Designing a nanobody against the DUF2922 domain-containing protein from Curtobacterium

The most distinctive residue of this site is an arginine on a target helix, a long, charged side chain bordered by small and greasy neighbors. The target is the DUF2922 domain-containing protein from Curtobacterium, and the sequence used may be one domain of it.

Target sequence: MADPIFEQVFTVARGDEAITSYQMTQAKAEADLARVQAAMVTASLTPDIVLATVEKTTTYGKPIPITA

That arginine is Arg35. Val36, Ala39 and Met40 lie beyond it on the helical surface, while Arg14, Glu17, Ser21 and Gln23 are in loops. The binder is a nanobody, numbered here sequentially along its chain rather than by an antibody scheme.

Starting binder sequence: QVQLQESGGGLVQAGGSLRLSCAASGRSFKPIFMGWFRQAPGKEREFVAAIIWRDGITKYVDSVKGRFTISRDNSKNTVYLEMNSLKPEDTAVYYCGALVEVDLGEGDSILEFYWGQGTQVTVSS

Computed backbone of the complex, before any changes:
């Protein structure tokens, strides 16, 4: 069994829900946040959104052998 | 590009009902939220109702609660506004607005906001 791999990914969240795609860099998620915020302001909505980090844990299962 | 097409506006007497529709079309996109907004002559555009696409949670401006219902059809990327017990003060141009995520390929995407052209709703007293 391989050791787990831990990664941080980033998203824009509202309450407990991610509402945009996960981003591998904080900078891209910050751009998403700014865009959602601007859109909500343009629509006269109060932006109740945050930048959220999501800890991703990956554990790979048994490799499938490939014959030469 | 995403396009928003509204329909269902018109003239109705006070106490009447109308149902608005807004269909989103285009390539490789997902709505984040879609909603309805209105602008009466000489006034600023105001929020009416919105639906968060992922979970279907709705929000309404207080003045329409209990009278208007927003709903969606995920398979058609379409949002509806059922307007009941209409009042003269509901007279406005109603706009569909949507924030969408557009797939650019290779795991990249952008968020863009689109407006429809508006549909006139007139409520006579």
């Amino acid at each position: 069994m391989a050791d787990p791999i831990f990664e941080q990914v980033f998203t824009v969240a509202r309450g407990d829900e991610a509402i945009t795609s996960y981003q591998m860099t904080q900078a891209k998620a910050e751009a998403d946040l700014a865009r959602v915020q601007a859109a909500m302001v343009t629509a006269s909505l109060t932006p109740d959104i945050v930048l959220a980090t999501v800890e991703k844990t990956t554990t790979y299962g048994k490799p499938i052998p490939i014959t030469a | 590009q995403v396009q928003l097409q509204e329909s269902g506006g018109g003239l109705v007497q006070a106490g009447g009902s109308l149902r608005l529709s807004c269909a989103a079309s285009g390539r490789s996109f997902k709505p984040i939220f879609m909603g309805w907004f209105r602008q009466a002559p000489g006034k600023e555009r105001e929020f009416v109702a919105a639906i968060i696409w992922r979970d279907g949670i709705t929000k309404y401006v207080d003045s329409v609660k209990g009278r208007f219902t927003i709903s969606r059809d995920n398979s058609k990327n379409t949002v509806y506004l059922e307007m009941n017990s209409l009042k003269p003060e509901d007279t406005a141009v109603y706009y569909c607005g949507a924030l969408v995520e557009v797939d650019l390929g290779e795991g990249d995407s952008i968020l863009e906001f689109y407006w429809g052209q508006g549909t006139q709703v007139t409520v006579s007293s």

Everything below, structures and outcomes alike, was computed, not measured, so experiments might show something different. In the starting model, the binder's Phe33 (CDR1) lay against the target's Ala39, Met40 and Leu45, Leu99 and Leu111 (both CDR3) covered the helix around Arg35, and Glu101 (CDR3) hydrogen-bonded to Ser21. Each step below was compared with the baseline, the best design so far.

The first step was S109T, in CDR3. With this mutation, the binder's engagement with the target was predicted to be enhanced. Ser109 had only grazed the target's Gln23, whereas Thr109 hydrogen-bonded to it. Elsewhere, Leu111 lost a backbone hydrogen bond to Arg35 and Phe113 lost its contact with Ala39. Threonine keeps serine's hydroxyl and adds a methyl group, which probably suited this spot. S109T entered the baseline.

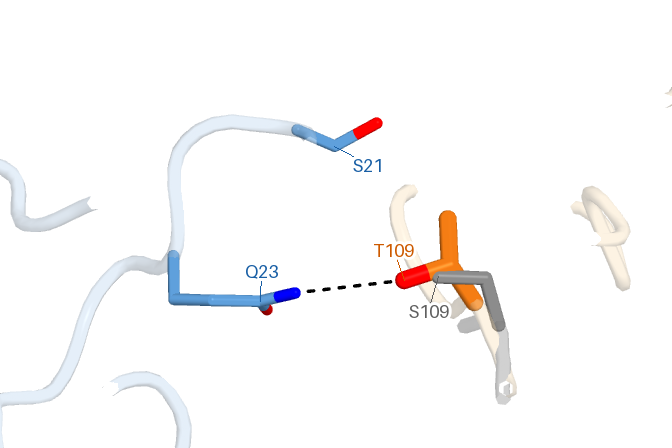
S109T with the target's Ser21 and Gln23; the old side chain is gray, the new one orange and the target's residues blue. In every panel, a dashed line is a polar contact in that particular model; a bond that most other predictions lack is treated as absent in the text.

Next, R54W in CDR2 was combined with L99M in CDR3. In this variant, the modelled interaction with the target was about as strong as before. Arg54 had paired with the target's Glu17 and touched Ile19; Trp54 kept only Ile19. Met99 exchanged Ala39 for Arg35 while staying on Val36, and Leu111 gained contact with Val36 and a backbone hydrogen bond to Arg35. These gains may have offset the lost salt bridge. The baseline stayed as it was.

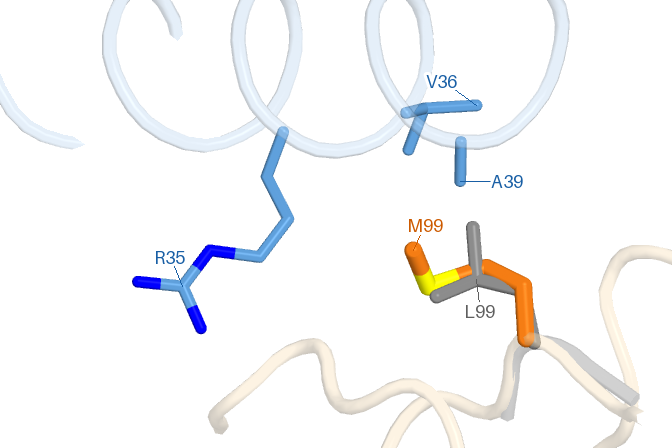
L99M with the target's Arg35, Val36 and Ala39.

L111T changed a CDR3 residue facing the helix. The mutation was predicted to make the nanobody bind the target far worse. Leu111 had rested on the target's Asp32 and Arg35, but with Thr111 the model found no arrangement it could trust. Threonine is smaller and more polar than leucine, so lost greasy contact is the likely reason. The mutation was dropped.

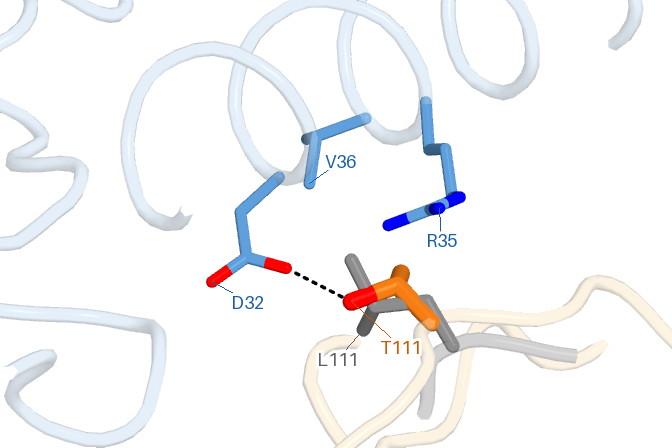
L111T with the target's Asp32, Arg35 and Val36.

The pair I52N (CDR2) and F113A (CDR3) followed. Placed in the baseline, it looked strongly unfavorable to binding by prediction. Ile52 had lain against the target's Arg14, while Phe113 had no lasting contact to lose. The variant's pose was too uncertain to read. Swapping a greasy side chain for polar asparagine may have hurt, but the pair cannot be separated. Neither mutation was kept.

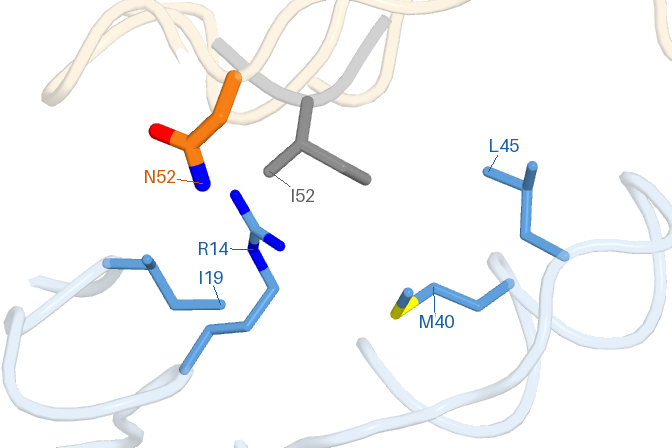
I52N with the target's Arg14, Ile19, Met40 and Leu45.

F113V changed the same CDR3 position alone. Introduced into the binder, it gave a predicted affinity that was compromised, though not drastically. Phe113 had no steady partner on the target, and Val113 merely brushed Arg35. The contacts do not explain the loss; valine's smaller, non-aromatic side chain may simply fill the space less well. Phe113 stayed.

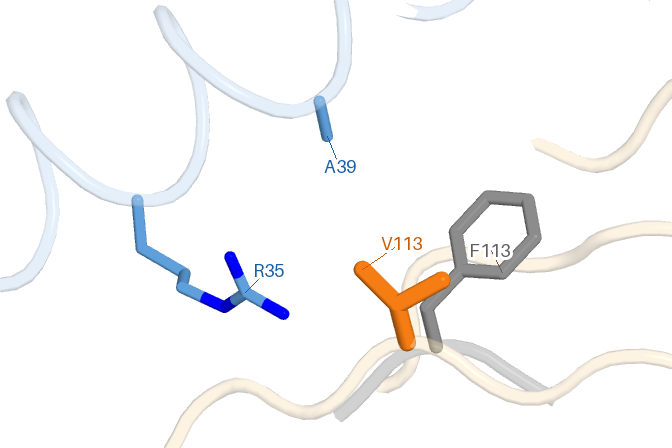
F113V with the target's Arg35 and Ala39.

F33Q placed an amide in CDR1. With it, engagement with the target was predicted to be severely impaired. Phe33 had been surrounded by the target's Ala39, Met40, Ala43 and Leu45, a largely greasy patch. With Gln33 no dependable pose emerged. A polar side chain probably fits poorly there. The baseline kept Phe33.

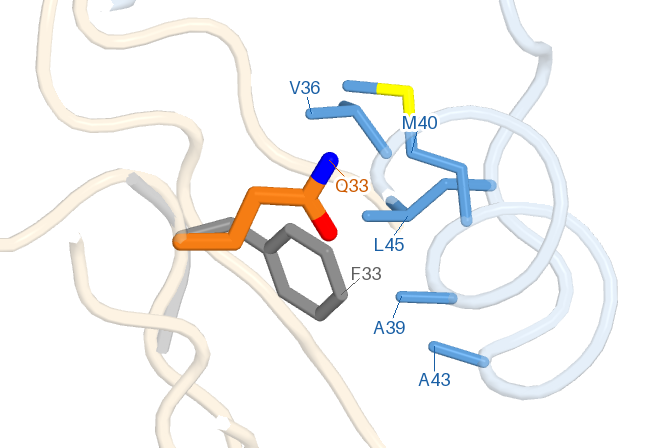
F33Q, laid onto the earlier design's pose, with the target's Val36, Ala39, Met40, Ala43 and Leu45.

E101T, G107K and T109I came together, all in CDR3. In this variant, the predicted interaction was greatly weakened. Glu101 had touched the target's Thr20 and Ser21 and hydrogen-bonded to Ser21, including its backbone, despite sitting near the like-charged Asp32. Thr109 had hydrogen-bonded to Gln23, and Gly107 had only skimmed that residue. The new pose was unreliable. Isoleucine's side chain cannot hydrogen-bond to Gln23, but no single mutation can be blamed. All three were dropped.

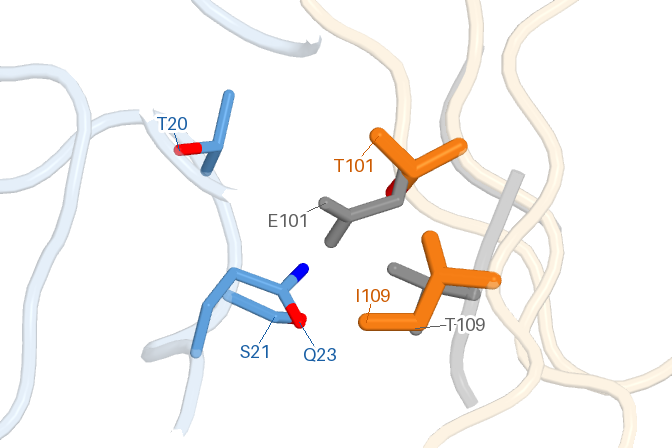
T109I and E101T, laid onto the earlier design's pose, with the target's Thr20, Ser21 and Gln23.

E101I and L111F then changed two CDR3 contact residues at once. Together they were predicted to make the nanobody bind the target much worse. Glu101 had held Ser21, and Leu111 had covered Asp32 and Arg35; neither replacement settled into a credible pose. Isoleucine has no polar group with which to replace the bonds to Ser21, though the larger Phe111 may also have contributed. The baseline was unchanged.

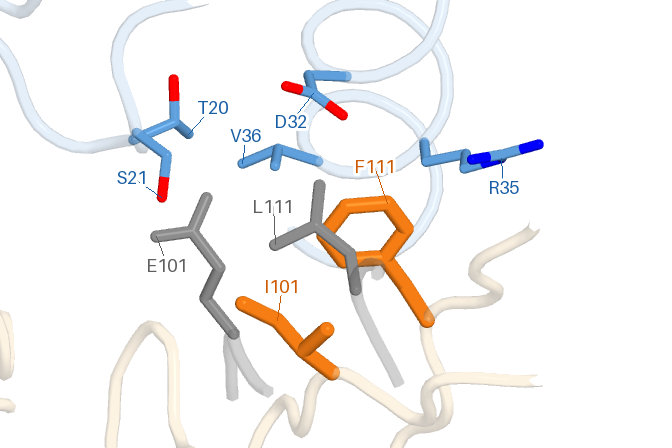
L111F and E101I with the target's Thr20, Ser21, Asp32, Arg35 and Val36.

F113E put a negative charge into CDR3. It seemed unfavorable to binding, by a plain margin in the predictions. Phe113 still had no steady contact with the target, and Glu113 could not be placed with confidence, so the contacts give no direct explanation. Its charge and lack of an aromatic ring are possible reasons. Phe113 was retained.

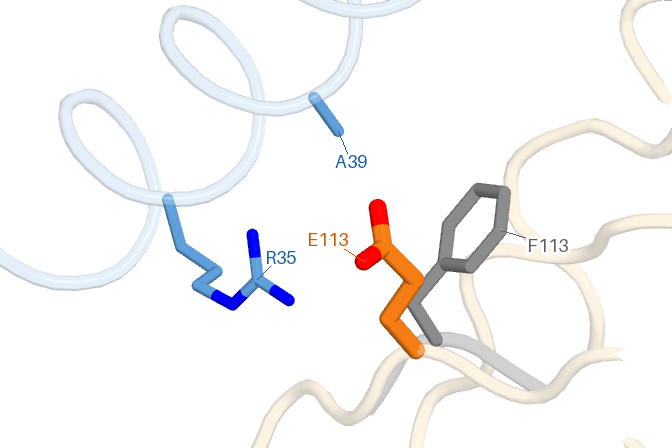
F113E with the target's Arg35 and Ala39.

E106Y, also in CDR3, exchanged an acid for an aromatic residue. The resulting affinity was predicted to be improved. Neither Glu106 nor Tyr106 had a steady contact with the target, so the interface does not show why. E106Y joined S109T in the baseline.

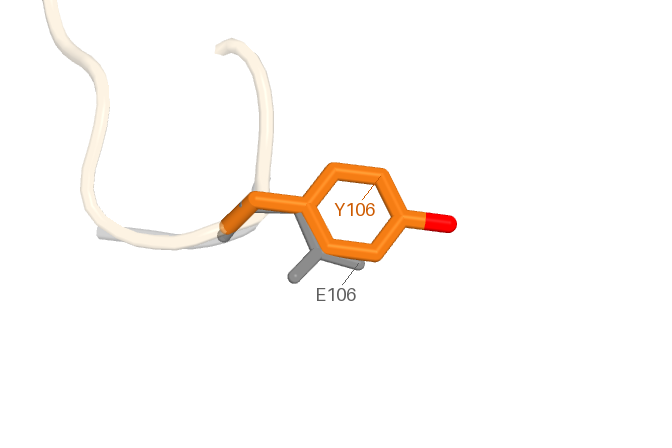
E106Y, with no target residue close enough to be drawn.

P31I (CDR1), L99F and L111V (both CDR3) were introduced together. With all three, engagement with the target was predicted to be enhanced. Phe99 reached Arg35 as well as the Val36 and Ala39 that Leu99 had touched. Val111 gave up Thr20 but kept Asp32 and Arg35, adding a backbone hydrogen bond to Arg35. Position 31 touched nothing steadily before or after. Phe113 regained Ala39, while Ile32 and Arg54 let go of Ile19. Phenylalanine's larger greasy surface may have helped, but the credit belongs to the group. All three were carried forward.

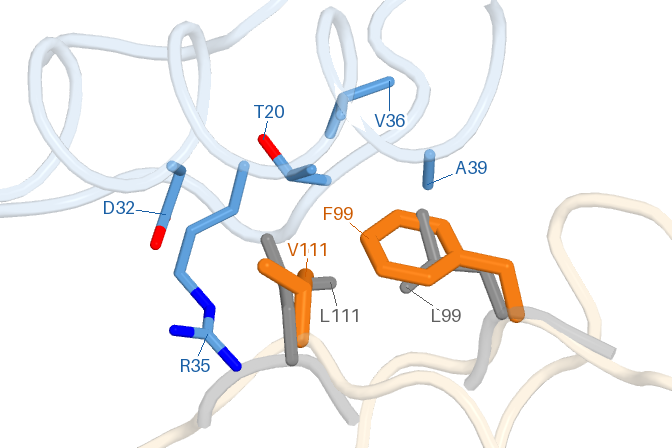
L111V and L99F with the target's Thr20, Asp32, Arg35, Val36 and Ala39.

R54I removed a positive charge from CDR2. In the model, the variant's interaction with the target was preserved. Arg54 had formed a salt bridge with Glu17; Ile54 still lay against Glu17 and added Ile19. Ile32 gained Val36 and Ile52 gained Met40, while Phe37 lost Thr42. Greasy contact probably made up for the missing charge pair. With no clear gain, Arg54 stayed in the baseline.

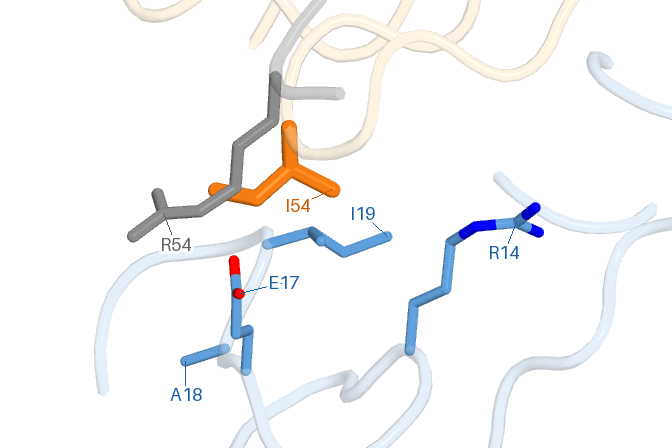
R54I with the target's Arg14, Glu17, Ala18 and Ile19.

E101H and V111W altered two CDR3 positions. The predictions had them making the nanobody bind the target far worse. Glu101's hydrogen bonds to Ser21 and Val111's contacts with Asp32 and Arg35 could no longer be traced in a trustworthy pose. Tryptophan is much bulkier than valine and may not have fitted, but the effects are entangled. Both were dropped.

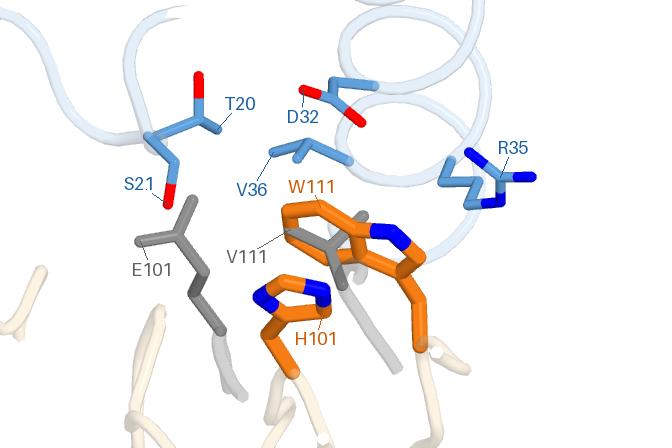
V111W and E101H with the target's Thr20, Ser21, Asp32, Arg35 and Val36.

D55L (CDR2) was joined by I110Y (CDR3). The pair appeared highly unfavorable to binding in the predictions. Asp55 had formed a salt bridge with the target's Arg14, whereas Leu55 only skimmed Arg14 and Glu17. Residue 110 grazed Lys28 either way, and Arg54 lost its packing against Glu17. Uncharged leucine cannot form a salt bridge with Arg14, a likely part of the cause. The baseline did not change.

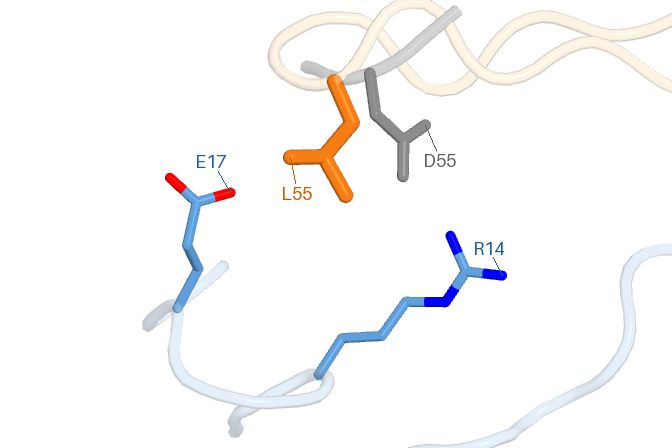
D55L with the target's Arg14 and Glu17.

F33V in CDR1 and R54Y in CDR2 were made together. They gave a predicted affinity that was badly compromised. Phe33 had filled the patch around Ala39, Met40, Ala43 and Leu45, and Arg54 had paired with Glu17; the variant yielded no pose worth interpreting. Valine is greasy but much smaller than phenylalanine, so it may have left that patch underfilled. R54Y's share is unknown. Neither was kept.

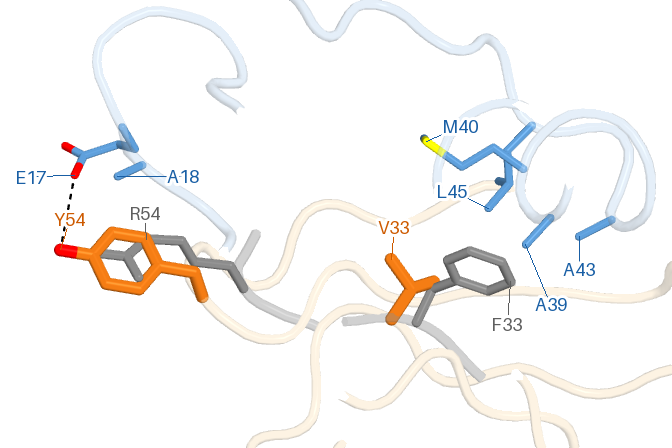
R54Y and F33V with the target's Glu17, Ala18, Ala39, Met40, Ala43 and Leu45.

I110T made a CDR3 residue polar. The predicted engagement with the target was heavily impaired. Yet Thr110 hydrogen-bonded to Arg35, where Ile110 had only grazed Lys28. The binder's Asp108 also gained a salt bridge with Lys28, and Thr109 gained Ser21. The contacts therefore do not account for the result, and Ile110 remained.

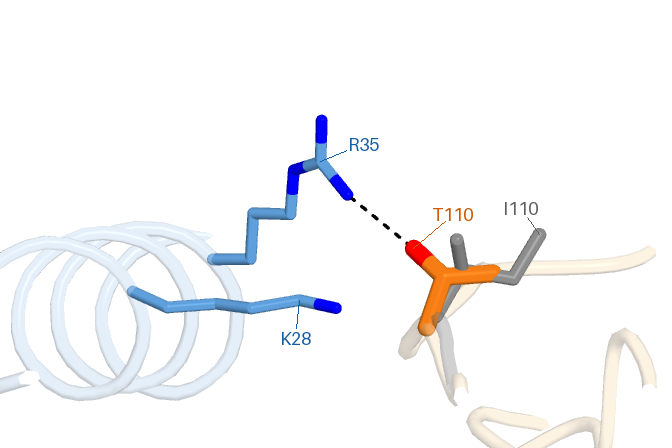
I110T with the target's Lys28 and Arg35.

F99G, E101W and T109R changed CDR3 at three contact positions. In this variant, the predicted interaction was drastically weakened. The baseline had Phe99 on Arg35, Val36 and Ala39, Glu101 bonded to Ser21, and Thr109 bonded to Gln23, with a backbone hydrogen bond to Lys28. None of the replacements had a reliable position. Glycine has no side chain to cover the helix, which may be one cause among several. All were dropped.

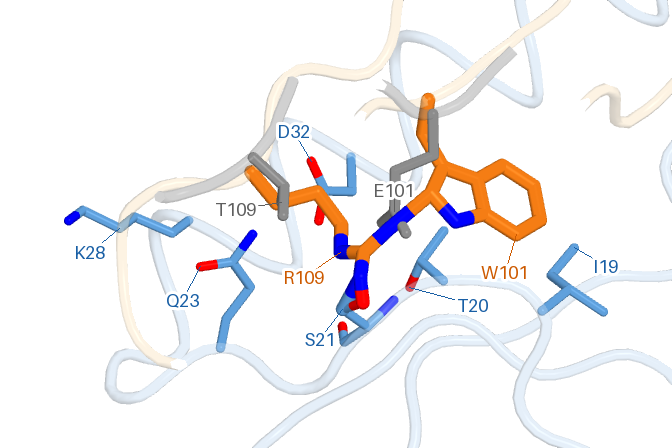
E101W and T109R with the target's Ile19, Thr20, Ser21, Gln23, Lys28 and Asp32.

I57V (CDR2) and V100A (CDR3) each trimmed a greasy side chain. The pair was predicted to make the nanobody bind the target better. Residue 57 grazed Arg14 before and after, and residue 100 had no steady contact in either form. The interface offers no reason for the gain, nor does it separate the two. Both entered the baseline.

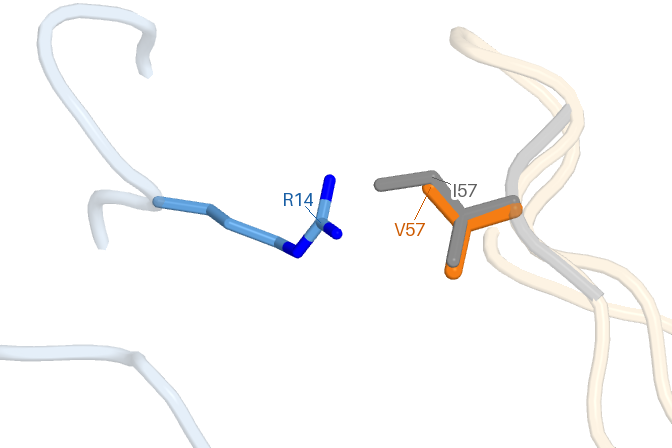
I57V with the target's Arg14.

D55E lengthened an acidic side chain in CDR2. It seemed unfavorable to binding, a plain loss by prediction. Glu55 kept the salt bridge with Arg14, but Ile52 lost its contact with Arg14 and Arg54 its packing on Glu17. The longer side chain may have disturbed these neighbors. Asp55 stayed.

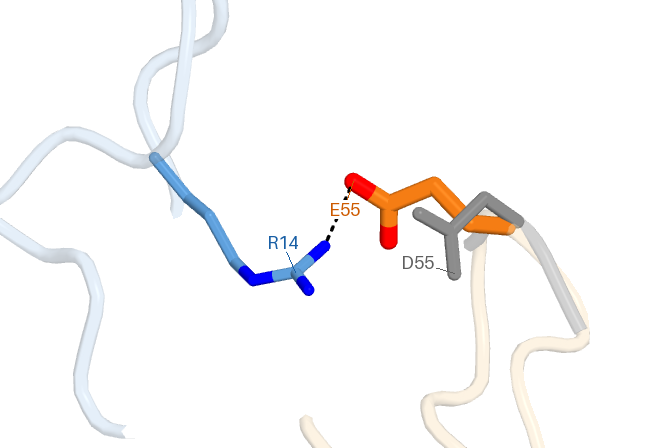
D55E with the target's Arg14.

The best design overall was therefore the baseline carrying S109T, E106Y, P31I, L99F, L111V, I57V and V100A. It was predicted to bind far better than the starting nanobody, with a confidently modelled interface.

Final binder sequence: QVQLQESGGGLVQAGGSLRLSCAASGRSFKIIFMGWFRQAPGKEREFVAAIIWRDGVTKYVDSVKGRFTISRDNSKNTVYLEMNSLKPEDTAVYYCGAFAEVDLGYGDTIVEFYWGQGTQVTVSS

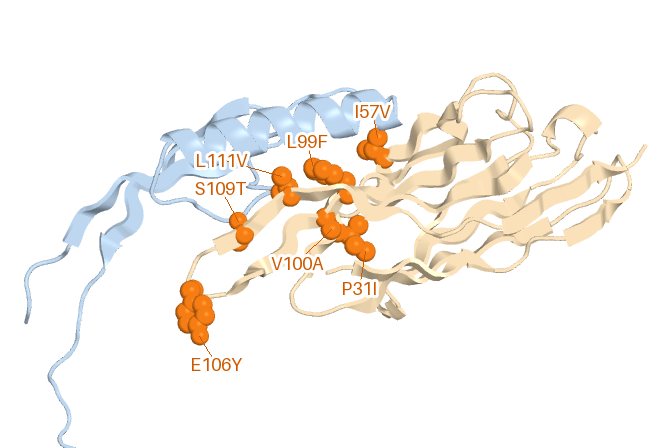
The whole final complex, with the target pale blue, the binder pale orange and the side chains that differ from the start shown as orange spheres.

For this target, the predictions favor a greasy core with polar contacts around it. Position 33 wants a large aromatic side chain against Ala39, Met40, Ala43 and Leu45; glutamine alone fared far worse there, and so did valine, though in company. Position 99 should cover Val36 and its neighbors: phenylalanine appeared in an improved group, methionine in a neutral pair and glycine in a poor group. Position 111 favors a greasy side chain of moderate size beside Asp32 and Arg35. Leucine and valine served, threonine did not, and phenylalanine and tryptophan appeared only in combinations that fared badly.

Around that core, Glu101 is best kept for its hydrogen bonds to Ser21, although every replacement was tested alongside other changes. Thr109 suits Gln23 better than serine did. Asp55 suits Arg14, and the longer glutamate fared worse even though it kept the salt bridge. Position 54 is more forgiving, since isoleucine matched arginine. Phe113 and Ile110 are also worth keeping, even though their contacts do not fully explain why. What to avoid is polarity in the greasy patch, lost bulk at position 33, and the assumption that an added hydrogen bond must improve the predicted affinity.